Target, an Hsp20/alpha crystallin family protein: MTDPKHHSLKPATSTSLQLISPVRADLLPRPRYYLVPEVEIIATAQEILLIIDMPGVPDEWLDVVLDRDQLTVEGIVRMPAEIAANERHFFAFRRQFRIEESIDRRKVSGSFRDGELRIHLPRQDGAKPVKIRIK

Starting antibody Fv: VH: DVQLKQSGPGLVQPSQSLSITCTVSGFSLTNQKIHWVRQSPGKGLEWLGVIRWDGKTKYNAAFISRLTISKDNSKSQVFFKMNSLQANDTGIYYCGRILILSKNSYWGQGTSVTVSS VL: DIQMTQTTSSLSASLGDRVTISCRASQDDVPILNWYQQKPDGTVKLLIYYTGLLGSGVPSRFSGSGSGTDYSLTISNLEQEDIATYFCQQLFSLPFTFGGGTKLEIK

The predicted pose of the binder on its target:
């Protein structure tokens, strides 16, 4: 019994902010920076699970949108004082995913707690792997 | 194509309950927030509350004692119920997908509600 | 609660004019702020989100700006279809309050 059923339970979450995809400063009044959040993807026969790290995003500043086959996740954070010289800075986590046709979009679900977003993307019943039987 | 279509009675007697159904299409309620807003002659636009994609609700404190927002994900419907209506509750009630950092916010057509004696 | 104040309740302007509609917040730095257009038939459309970003399908003659407590919507080259009531909404903290609205008429 040495087969753990899960991938990493502790995403590689940094407590410091990383600037990966900066928005040009001349795009005010947008959030000053856009960051690509760290994502863990766990695929099983029944679903794809996305675990998305957005530390510091409050519930009120999180949007999750699935329009047709495009899933967009956006969360706004106030820049911590120890990272920014001015308290007026905000940044946004933003990540987009293209959702495969094998996913049942009506059964997408998830939860958000303490900066961790979990999105469950169940596969359609006909998309399950077929087991081959040997006499 | 995102759409929010509202139904419900237009005329309500005082002290009775108001029920409005917001039927959505073009997206799944399991991954969206739906807000409720009203417009009245005396107070203009008022935010009433929101139901999140995870089912959690937040209400304007002025309405929390008489307002319930719920949903049925399988029917793509959000339900708005407000009790103990008075004349100053007369107005237009809207549901809406209101997003903070997206160009794709949409409102329902509104439900005109008159509270008369 | 954050109060949003639109001191101008109605405004008349001529076709082709540039107009600016103001919205003032009761506290500093509320950049999560939307602008909406409400047509006379009650239809509501997003114009501007996050202070200055254009909503879907919104003509570029609409623009938004602001910082601190002062935010504005600017409409350049007014057209007949711009007859509407315009209001701001802050989505920074609960409850997500609205301005009182500014009714625009073409004279």
């Amino acid at each position: 019994m040495t087969d753990p059923k899960h991938h990493s339970l502790k995403p590689a979450t940094s407590t410091s902010l990383q600037l990966i995809s900066p928005v040009r400063a001349d795009l005010l009044p947008r959030p000053r920076y856009y960051l690509v959040p760290e994502v863990e993807i766990i695929a099983t026969a029944q679903e794809i699970l996305l675990i998305i790290d957005m530390p510091g995003v409050p519930d009120e500043w999180l949007d999750v949108v699935l329009d047709r086959d495009q899933l967009t996740v956006e969360g706004i954070v106030r820049m911590p004082a120890e990272i920014a010289a001015n308290e007026r800075h905000f940044f946004a986590f933003r990540r987009q995913f293209r959702i495969e046709e094998s996913i049942d979009r009506r059964k997408v679900s998830g939860s958000f707690r303490d900066g961790e977003l979990r999105i469950h993307l169940p596969r359609q019943d006909g998309a399950k792997p077929v087991k081959i039987r040997i006499k | 194509d995102v759409q929010l279509k509202q139904s419900g009675p237009g005329l309500v007697q005082p002290s009775q309950s108001l029920s409005i159904t917001c039927t959505v299409s073009g997206f799944s309620l399991t991954n969206q927030k739906i807000h409720w807003v009203r417009q009245s002659p005396g107070k203009g636009l008022e935010w009433l509350g929101v139901i999140r994609w995870d089912g959690k609700t937040k209400y304007n404190a002025a309405f929390i004692s008489r307002l319930t927002i719920s949903k049925d994900n399988s029917k793509s419907q959000v339900f708005f119920k407000m009790n103990s209506l008075q004349a100053n509750d007369t107005g237009i009630y809207y549901c809406g997908r209101i997003l903070i950092l997206s160009k794709n916010s949409y409102w329902g057509q509104g439900t005109s509600v008159t509270v008369s004696s | 609660d954050i109060q949003m104040t639109q001191t101008t309740s109605s405004l008349s302007a001529s076709l082709g004019d540039r107009v600016t509609i103001s919205c003032r917040a009761s506290q500093d730095d509320v950049p999560i702020l939307n602008w909406y257009q409400q047509k006379p038939d009650g239809t509501v459309k997003l114009l501007i989100y996050y202070t200055g970003l254009l909503g879907s399908g919104v003509p570029s003659r609409f623009s938004g700006s602001g910082s601190g407590t002062d935010y504005s919507l600017t409409i350049s080259n007014l057209e007949q279809e711009d007859i509407a009531t315009y209001f701001c909404q802050q989505l920074f903290s609960l409850p997500f309050t609205f301005g009182g609205g500014t009714k625009l008429e073409i004279k």

The site spans exposed strands, where Val64, Leu66 and Ile76 lie among acidic residues such as Asp63, and loops bearing Pro29, Arg30, Asp59 and Trp61. Antibody residues carry H: or L: for the heavy or light chain, target residues have no prefix, and numbering runs sequentially along each chain.

Every structure and outcome here is computed, and none is confirmed by experiment. Each step edits the best design so far, the incumbent, which is replaced only when a variant outranks it.

## Step 1: L:Leu91

Problem: What does L:Leu91→Ile do?

Solution: It ranks far worse. Leucine only grazes Trp61, and the variant has no reliable pose, so contacts cannot explain the loss.

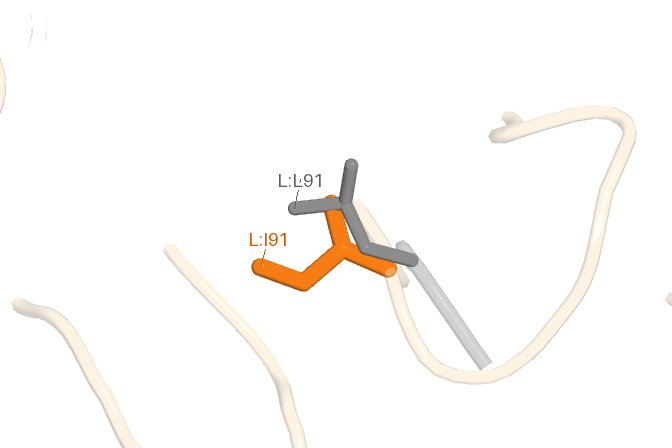
L:Leu91→Ile is overlaid on the earlier pose, old side chain gray and new orange, with no target residue (blue in close-ups) near enough to draw. Throughout, dashed lines are the polar contacts of just the one model drawn; the text counts only contacts that most of the models share.

## Step 2: H:Asn31

Problem: How does a negative charge, H:Asn31→Asp, fare?

Solution: Predicted affinity falls sharply. Asparagine rests against Val64, whereas the variant cannot be placed confidently. A carboxylate may be costly beside this hydrophobic surface.

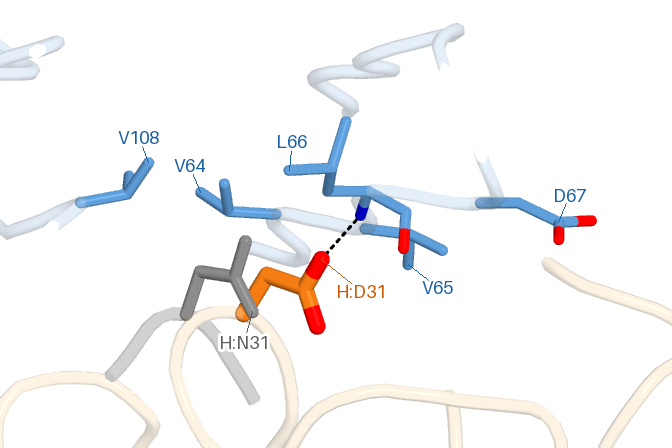
H:Asn31→Asp is shown with Val64, Leu66, Asp67 and Val108.

## Step 3: H:Ser102 and L:Leu94

Problem: What follows from H:Ser102→Pro/L:Leu94→Ser?

Solution: The pair is predicted to destabilize the complex greatly. Originally H:Ser102 brushes Glu74 and L:Leu94 lies against Glu60; afterward the pose is uncertain. Either edit could be responsible.

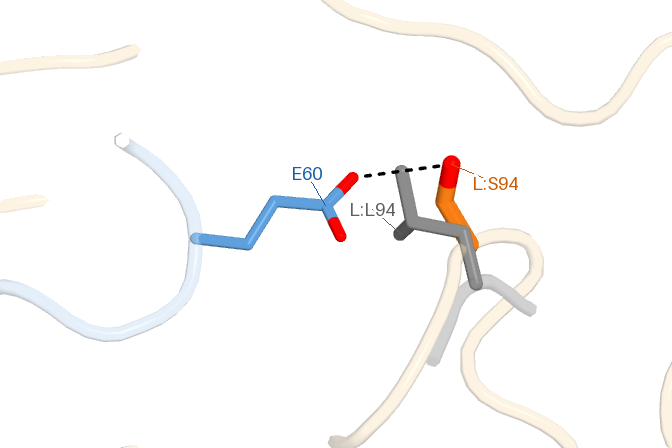
L:Leu94→Ser appears beside Glu60.

## Step 4: H:Asn31 and H:Leu99

Problem: What about H:Asn31→Ser/H:Leu99→Ile?

Solution: The modelled interaction gets much weaker. In the incumbent, H:Asn31 meets Val64 and H:Leu99 covers Asp63 and Val65. The variant lacks a dependable pose, and its two edits cannot be judged separately.

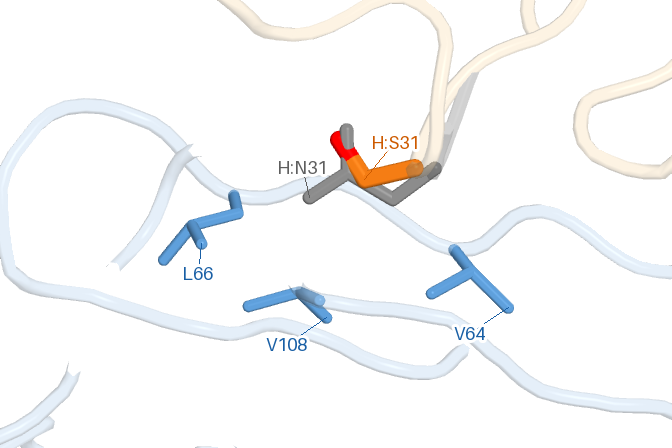
H:Asn31→Ser is overlaid on the earlier pose near Val64, Leu66 and Val108.

## Step 5: H:Ser102

Problem: How does H:Ser102→Arg compare?

Solution: It is predicted to diminish binding severely. Serine's light contact with Glu74 suggests a partner for arginine, yet no convincing pose emerges. Perhaps this loop position needs a small, flexible residue.

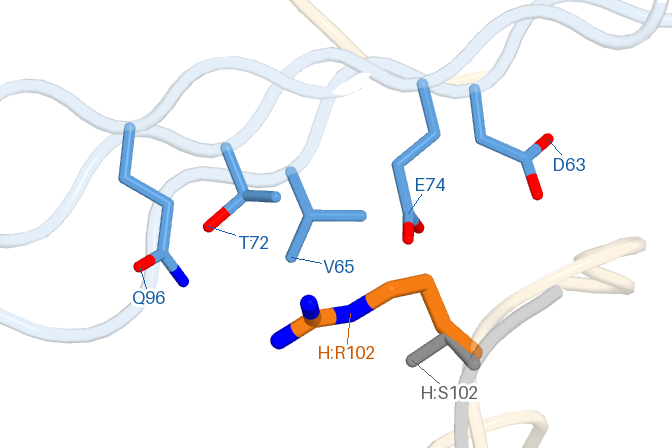
H:Ser102→Arg is shown with Asp63, Val65, Thr72, Glu74 and Gln96.

## Step 6: L:Tyr50

Problem: What happens with L:Tyr50→Met?

Solution: The design ranks far worse. Tyrosine nestles against Pro29, Arg30, Pro31 and Ile76, while the variant's placement is unresolved. Aromatic rings pack well against prolines, and flexible methionine probably cannot substitute.

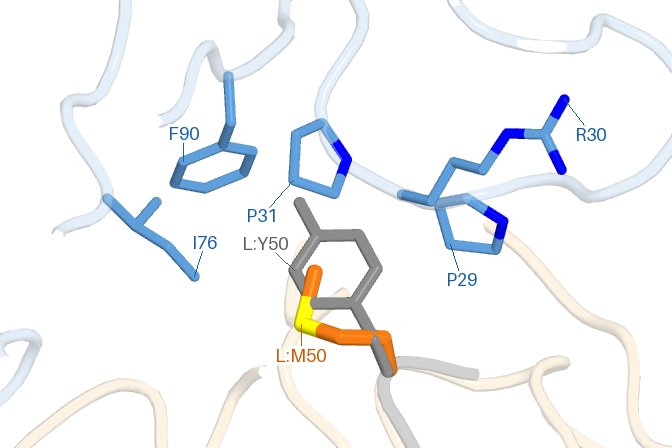
L:Tyr50→Met appears among Pro29, Arg30, Pro31, Ile76 and Phe90.

## Step 7: H:Leu99 and L:Leu91

Problem: Where does H:Leu99→Asn/L:Leu91→Ile lead?

Solution: Predicted affinity falls steeply. No trustworthy pose shows what replaces the packing of H:Leu99 against Asp63 and Val65. Since the light-chain edit ranks far worse alone, we learn little about the asparagine.

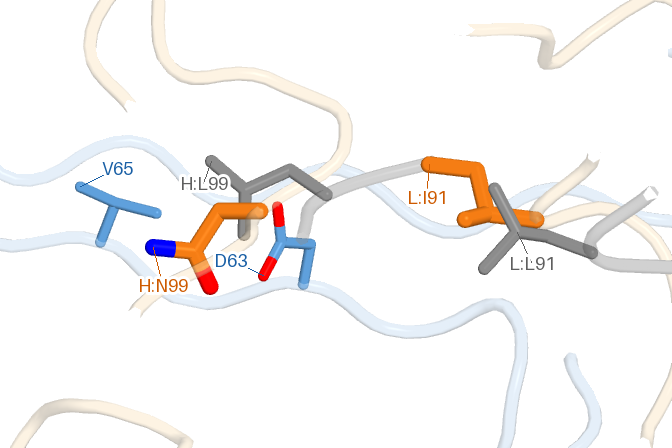
H:Leu99→Asn/L:Leu91→Ile is shown with Asp63 and Val65.

## Step 8: H:Trp53 and L:Leu53

Problem: What comes of H:Trp53→Leu/L:Leu53→Asn?

Solution: The pair is predicted to stabilize the complex, and both edits enter the incumbent. H:Trp53 spans Val64, Gly110, Ser111, Phe112 and Leu117; leucine keeps only Gly110. L:Asn53 retains contact with Arg30 and adds a hydrogen bond to the Pro29 backbone.

Elsewhere, H:Thr30 gains a backbone hydrogen bond with Gly110, while salt bridges to Asp63 and Asp67 disappear. Backbone bonding may outweigh the losses, but this step isolates neither edit.

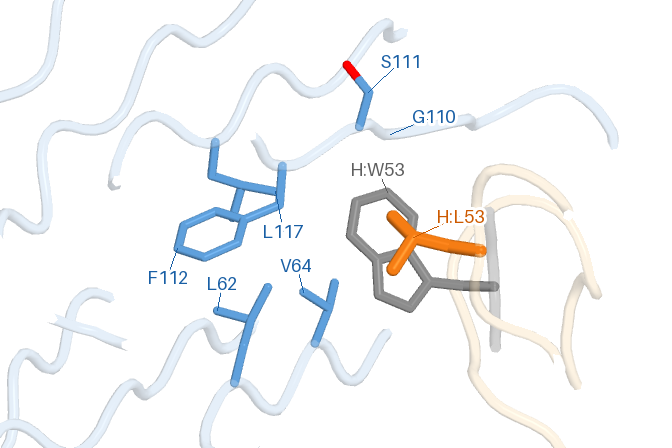
H:Trp53→Leu appears with Val64, Gly110, Ser111, Phe112 and Leu117.

## Step 9: H:Asn31

Problem: How does a longer acid, H:Asn31→Glu, fare?

Solution: The modelled interaction gets weaker. Asparagine now only skims Val64 and Val108; glutamate presses against Leu66 and Val108, and L:Asn53 loses its packing with Arg30. Burying charge among hydrophobic side chains probably costs more than the added contact returns.

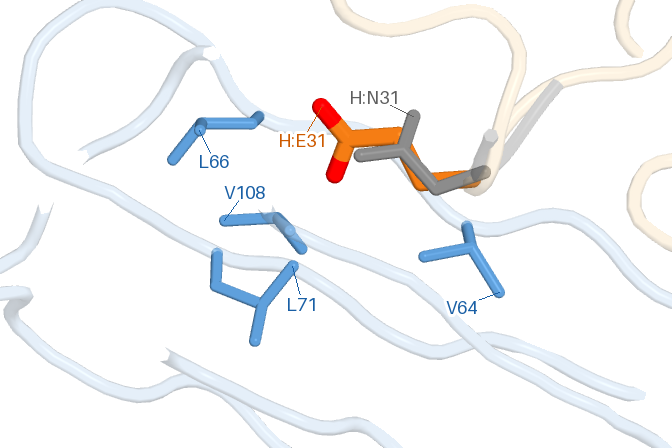
H:Asn31→Glu is shown with Val64, Leu66, Leu71 and Val108.

## Step 10: L:Phe92

Problem: What does one hydroxyl, L:Phe92→Tyr, change?

Solution: Predicted affinity rises, giving a new incumbent. Tyrosine preserves the packing against Trp61 and Phe90 and the backbone hydrogen bond to Trp61. It also hydrogen-bonds to Arg78, a plausible source of the gain.

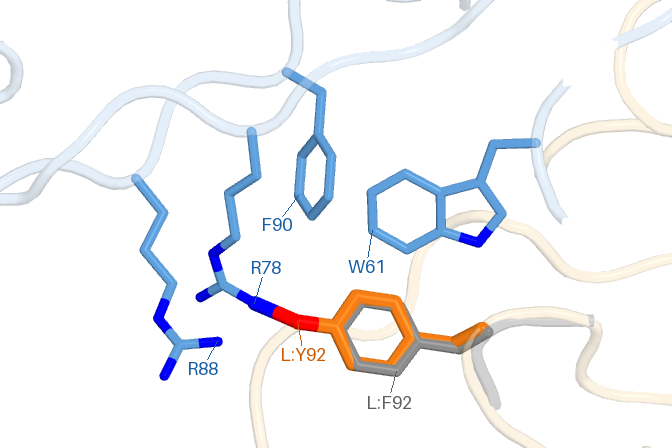
L:Phe92→Tyr appears among Trp61, Arg78, Arg88 and Phe90.

## Step 11: H:Lys33

Problem: What is the effect of H:Lys33→Met?

Solution: It is predicted to destabilize the complex substantially. Lysine donates a hydrogen bond to the Leu62 backbone, whereas methionine merely grazes Asp59 and Leu62. The L:Asp29 salt bridge to Arg78 and the L:Leu94 contact with Glu60 also vanish. Lysine's charged tip seems to matter more than its length.

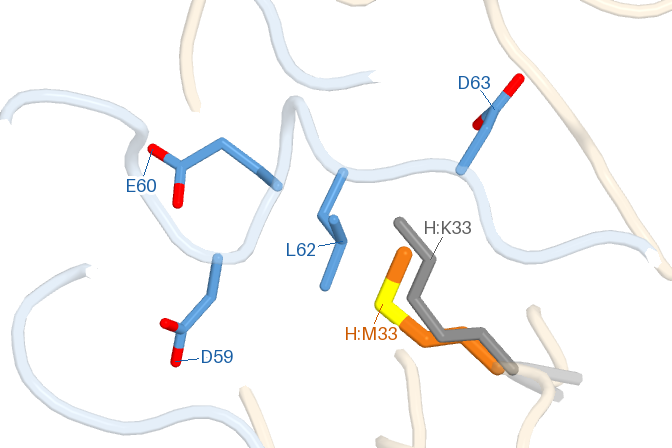
H:Lys33→Met is shown with Asp59, Glu60, Leu62 and Asp63.

## Step 12: H:Leu99

Problem: And a positive charge, H:Leu99→Lys?

Solution: This ranks far worse. Leucine leans on Asp63, but offering that acid an opposite charge yields no credible pose. The position may depend on leucine's shape and nonpolar surface.

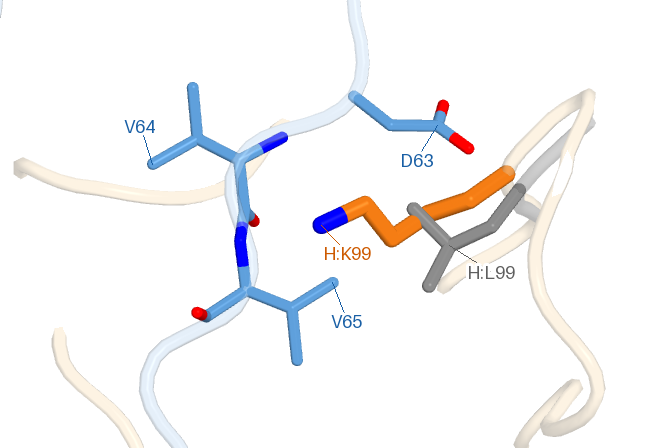
H:Leu99→Lys is overlaid on the earlier pose beside Asp63, Val64 and Val65.

## Step 13: L:Asn53

Problem: What does the reversal L:Asn53→Leu reveal?

Solution: The modelled interaction gets far weaker. Asparagine sits against Arg30, while leucine hardly reaches Pro29 or Arg30. This isolates asparagine's value in the current incumbent, possibly because its amide can bond to the loop's backbone.

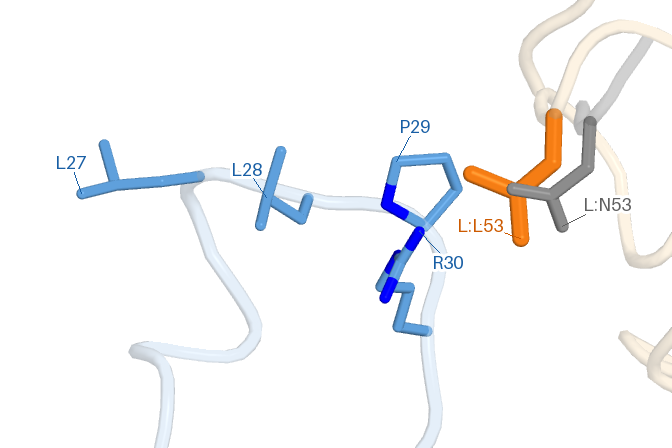
L:Asn53→Leu appears with Leu27, Leu28, Pro29 and Arg30.

## Step 14: H:Asn31

Problem: How does H:Asn31→Ile compare?

Solution: It is predicted to boost binding and joins the incumbent. Asparagine, by now hydrogen-bonded to the Val108 backbone, gives way to packing against Val64, Leu66, Val108 and Ser109. Taken with the losses from both acids, this suggests a patch that prefers nonpolar bulk.

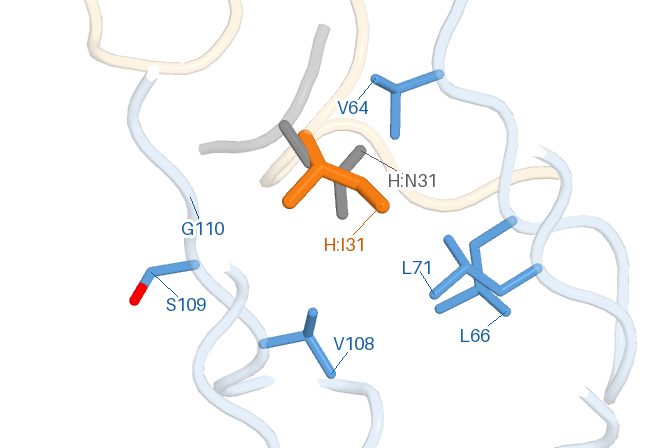
H:Asn31→Ile is shown with Val64, Leu66, Val108 and Ser109.

## Step 15: L:Leu94

Problem: What happens with L:Leu94→Tyr?

Solution: The design ranks better and becomes the incumbent. Leucine has no consistent contact at this stage; tyrosine lies against Glu60 and hydrogen-bonds to Asp59. Its reach and polar tip apparently outweigh a lost backbone hydrogen bond from H:Leu101 to Asp63.

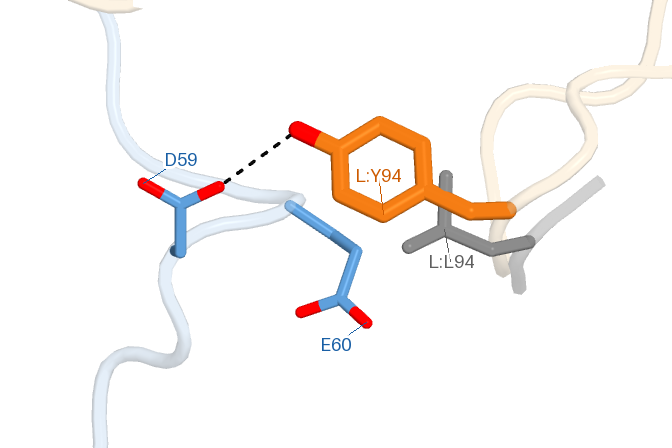
L:Leu94→Tyr appears beside Asp59 and Glu60.

## Step 16: L:Ile32

Problem: What does L:Ile32→Pro do?

Solution: Predicted affinity is essentially unchanged, so the incumbent stays. Proline keeps isoleucine's contact with Trp61 but loses Ile76, and L:Asn53 stops packing against Pro29. Those contacts may contribute little, or proline's rigidity may compensate.

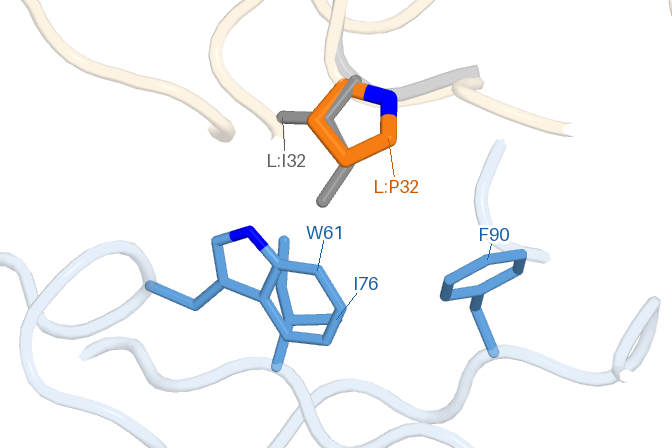
L:Ile32→Pro is shown with Trp61, Ile76 and Phe90.

## The resulting design

The best design comes from step 15. It carries H:Asn31→Ile/H:Trp53→Leu/L:Leu53→Asn/L:Phe92→Tyr/L:Leu94→Tyr, ranks far better than the start and has a confidently predicted interface.

Final Fv: VH: DVQLKQSGPGLVQPSQSLSITCTVSGFSLTIQKIHWVRQSPGKGLEWLGVIRLDGKTKYNAAFISRLTISKDNSKSQVFFKMNSLQANDTGIYYCGRILILSKNSYWGQGTSVTVSS VL: DIQMTQTTSSLSASLGDRVTISCRASQDDVPILNWYQQKPDGTVKLLIYYTGNLGSGVPSRFSGSGSGTDYSLTISNLEQEDIATYFCQQLYSYPFTFGGGTKLEIK

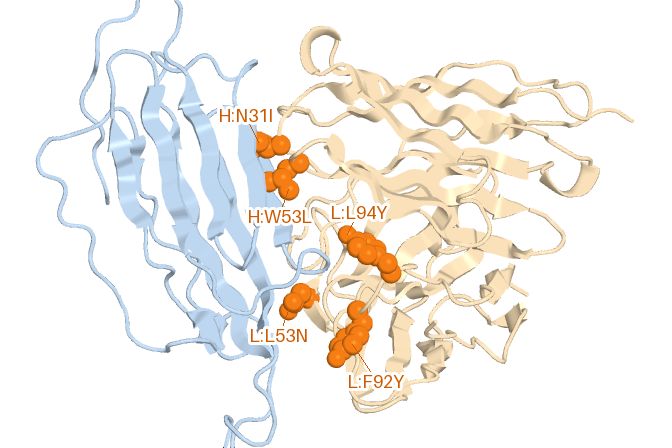
The final complex shows the target in pale blue, the binder in pale orange and the changed side chains as orange spheres.

## What this target wants

The predictions favor nonpolar side chains along the strands: H:Ile31 against Val64 and Val108, and H:Leu99 across Asp63 and Val65. H:Ile100 and H:Leu101 cover Ile76, and H:Leu53 meets Gly110, though no step tests these three individually.

Around the loops, they favor tyrosines: L:Tyr50 against Arg30 and Pro31, L:Tyr92 against Trp61 and Phe90, and L:Tyr94 reaching Asp59. The bond from L:Tyr92 to Arg78 is absent from the final model, so that explanation stays tentative. They also favor side chains that hydrogen-bond to exposed target backbone, namely H:Lys33 at Asp59 and Leu62, and L:Asn53 at Arg30.

They disfavor acids in place of H:Asn31, basic residues in place of H:Leu99 or H:Ser102, methionine for H:Lys33 or L:Tyr50, and even isoleucine for L:Leu91. On this target, a nearby acid is not reason enough to add a positive charge.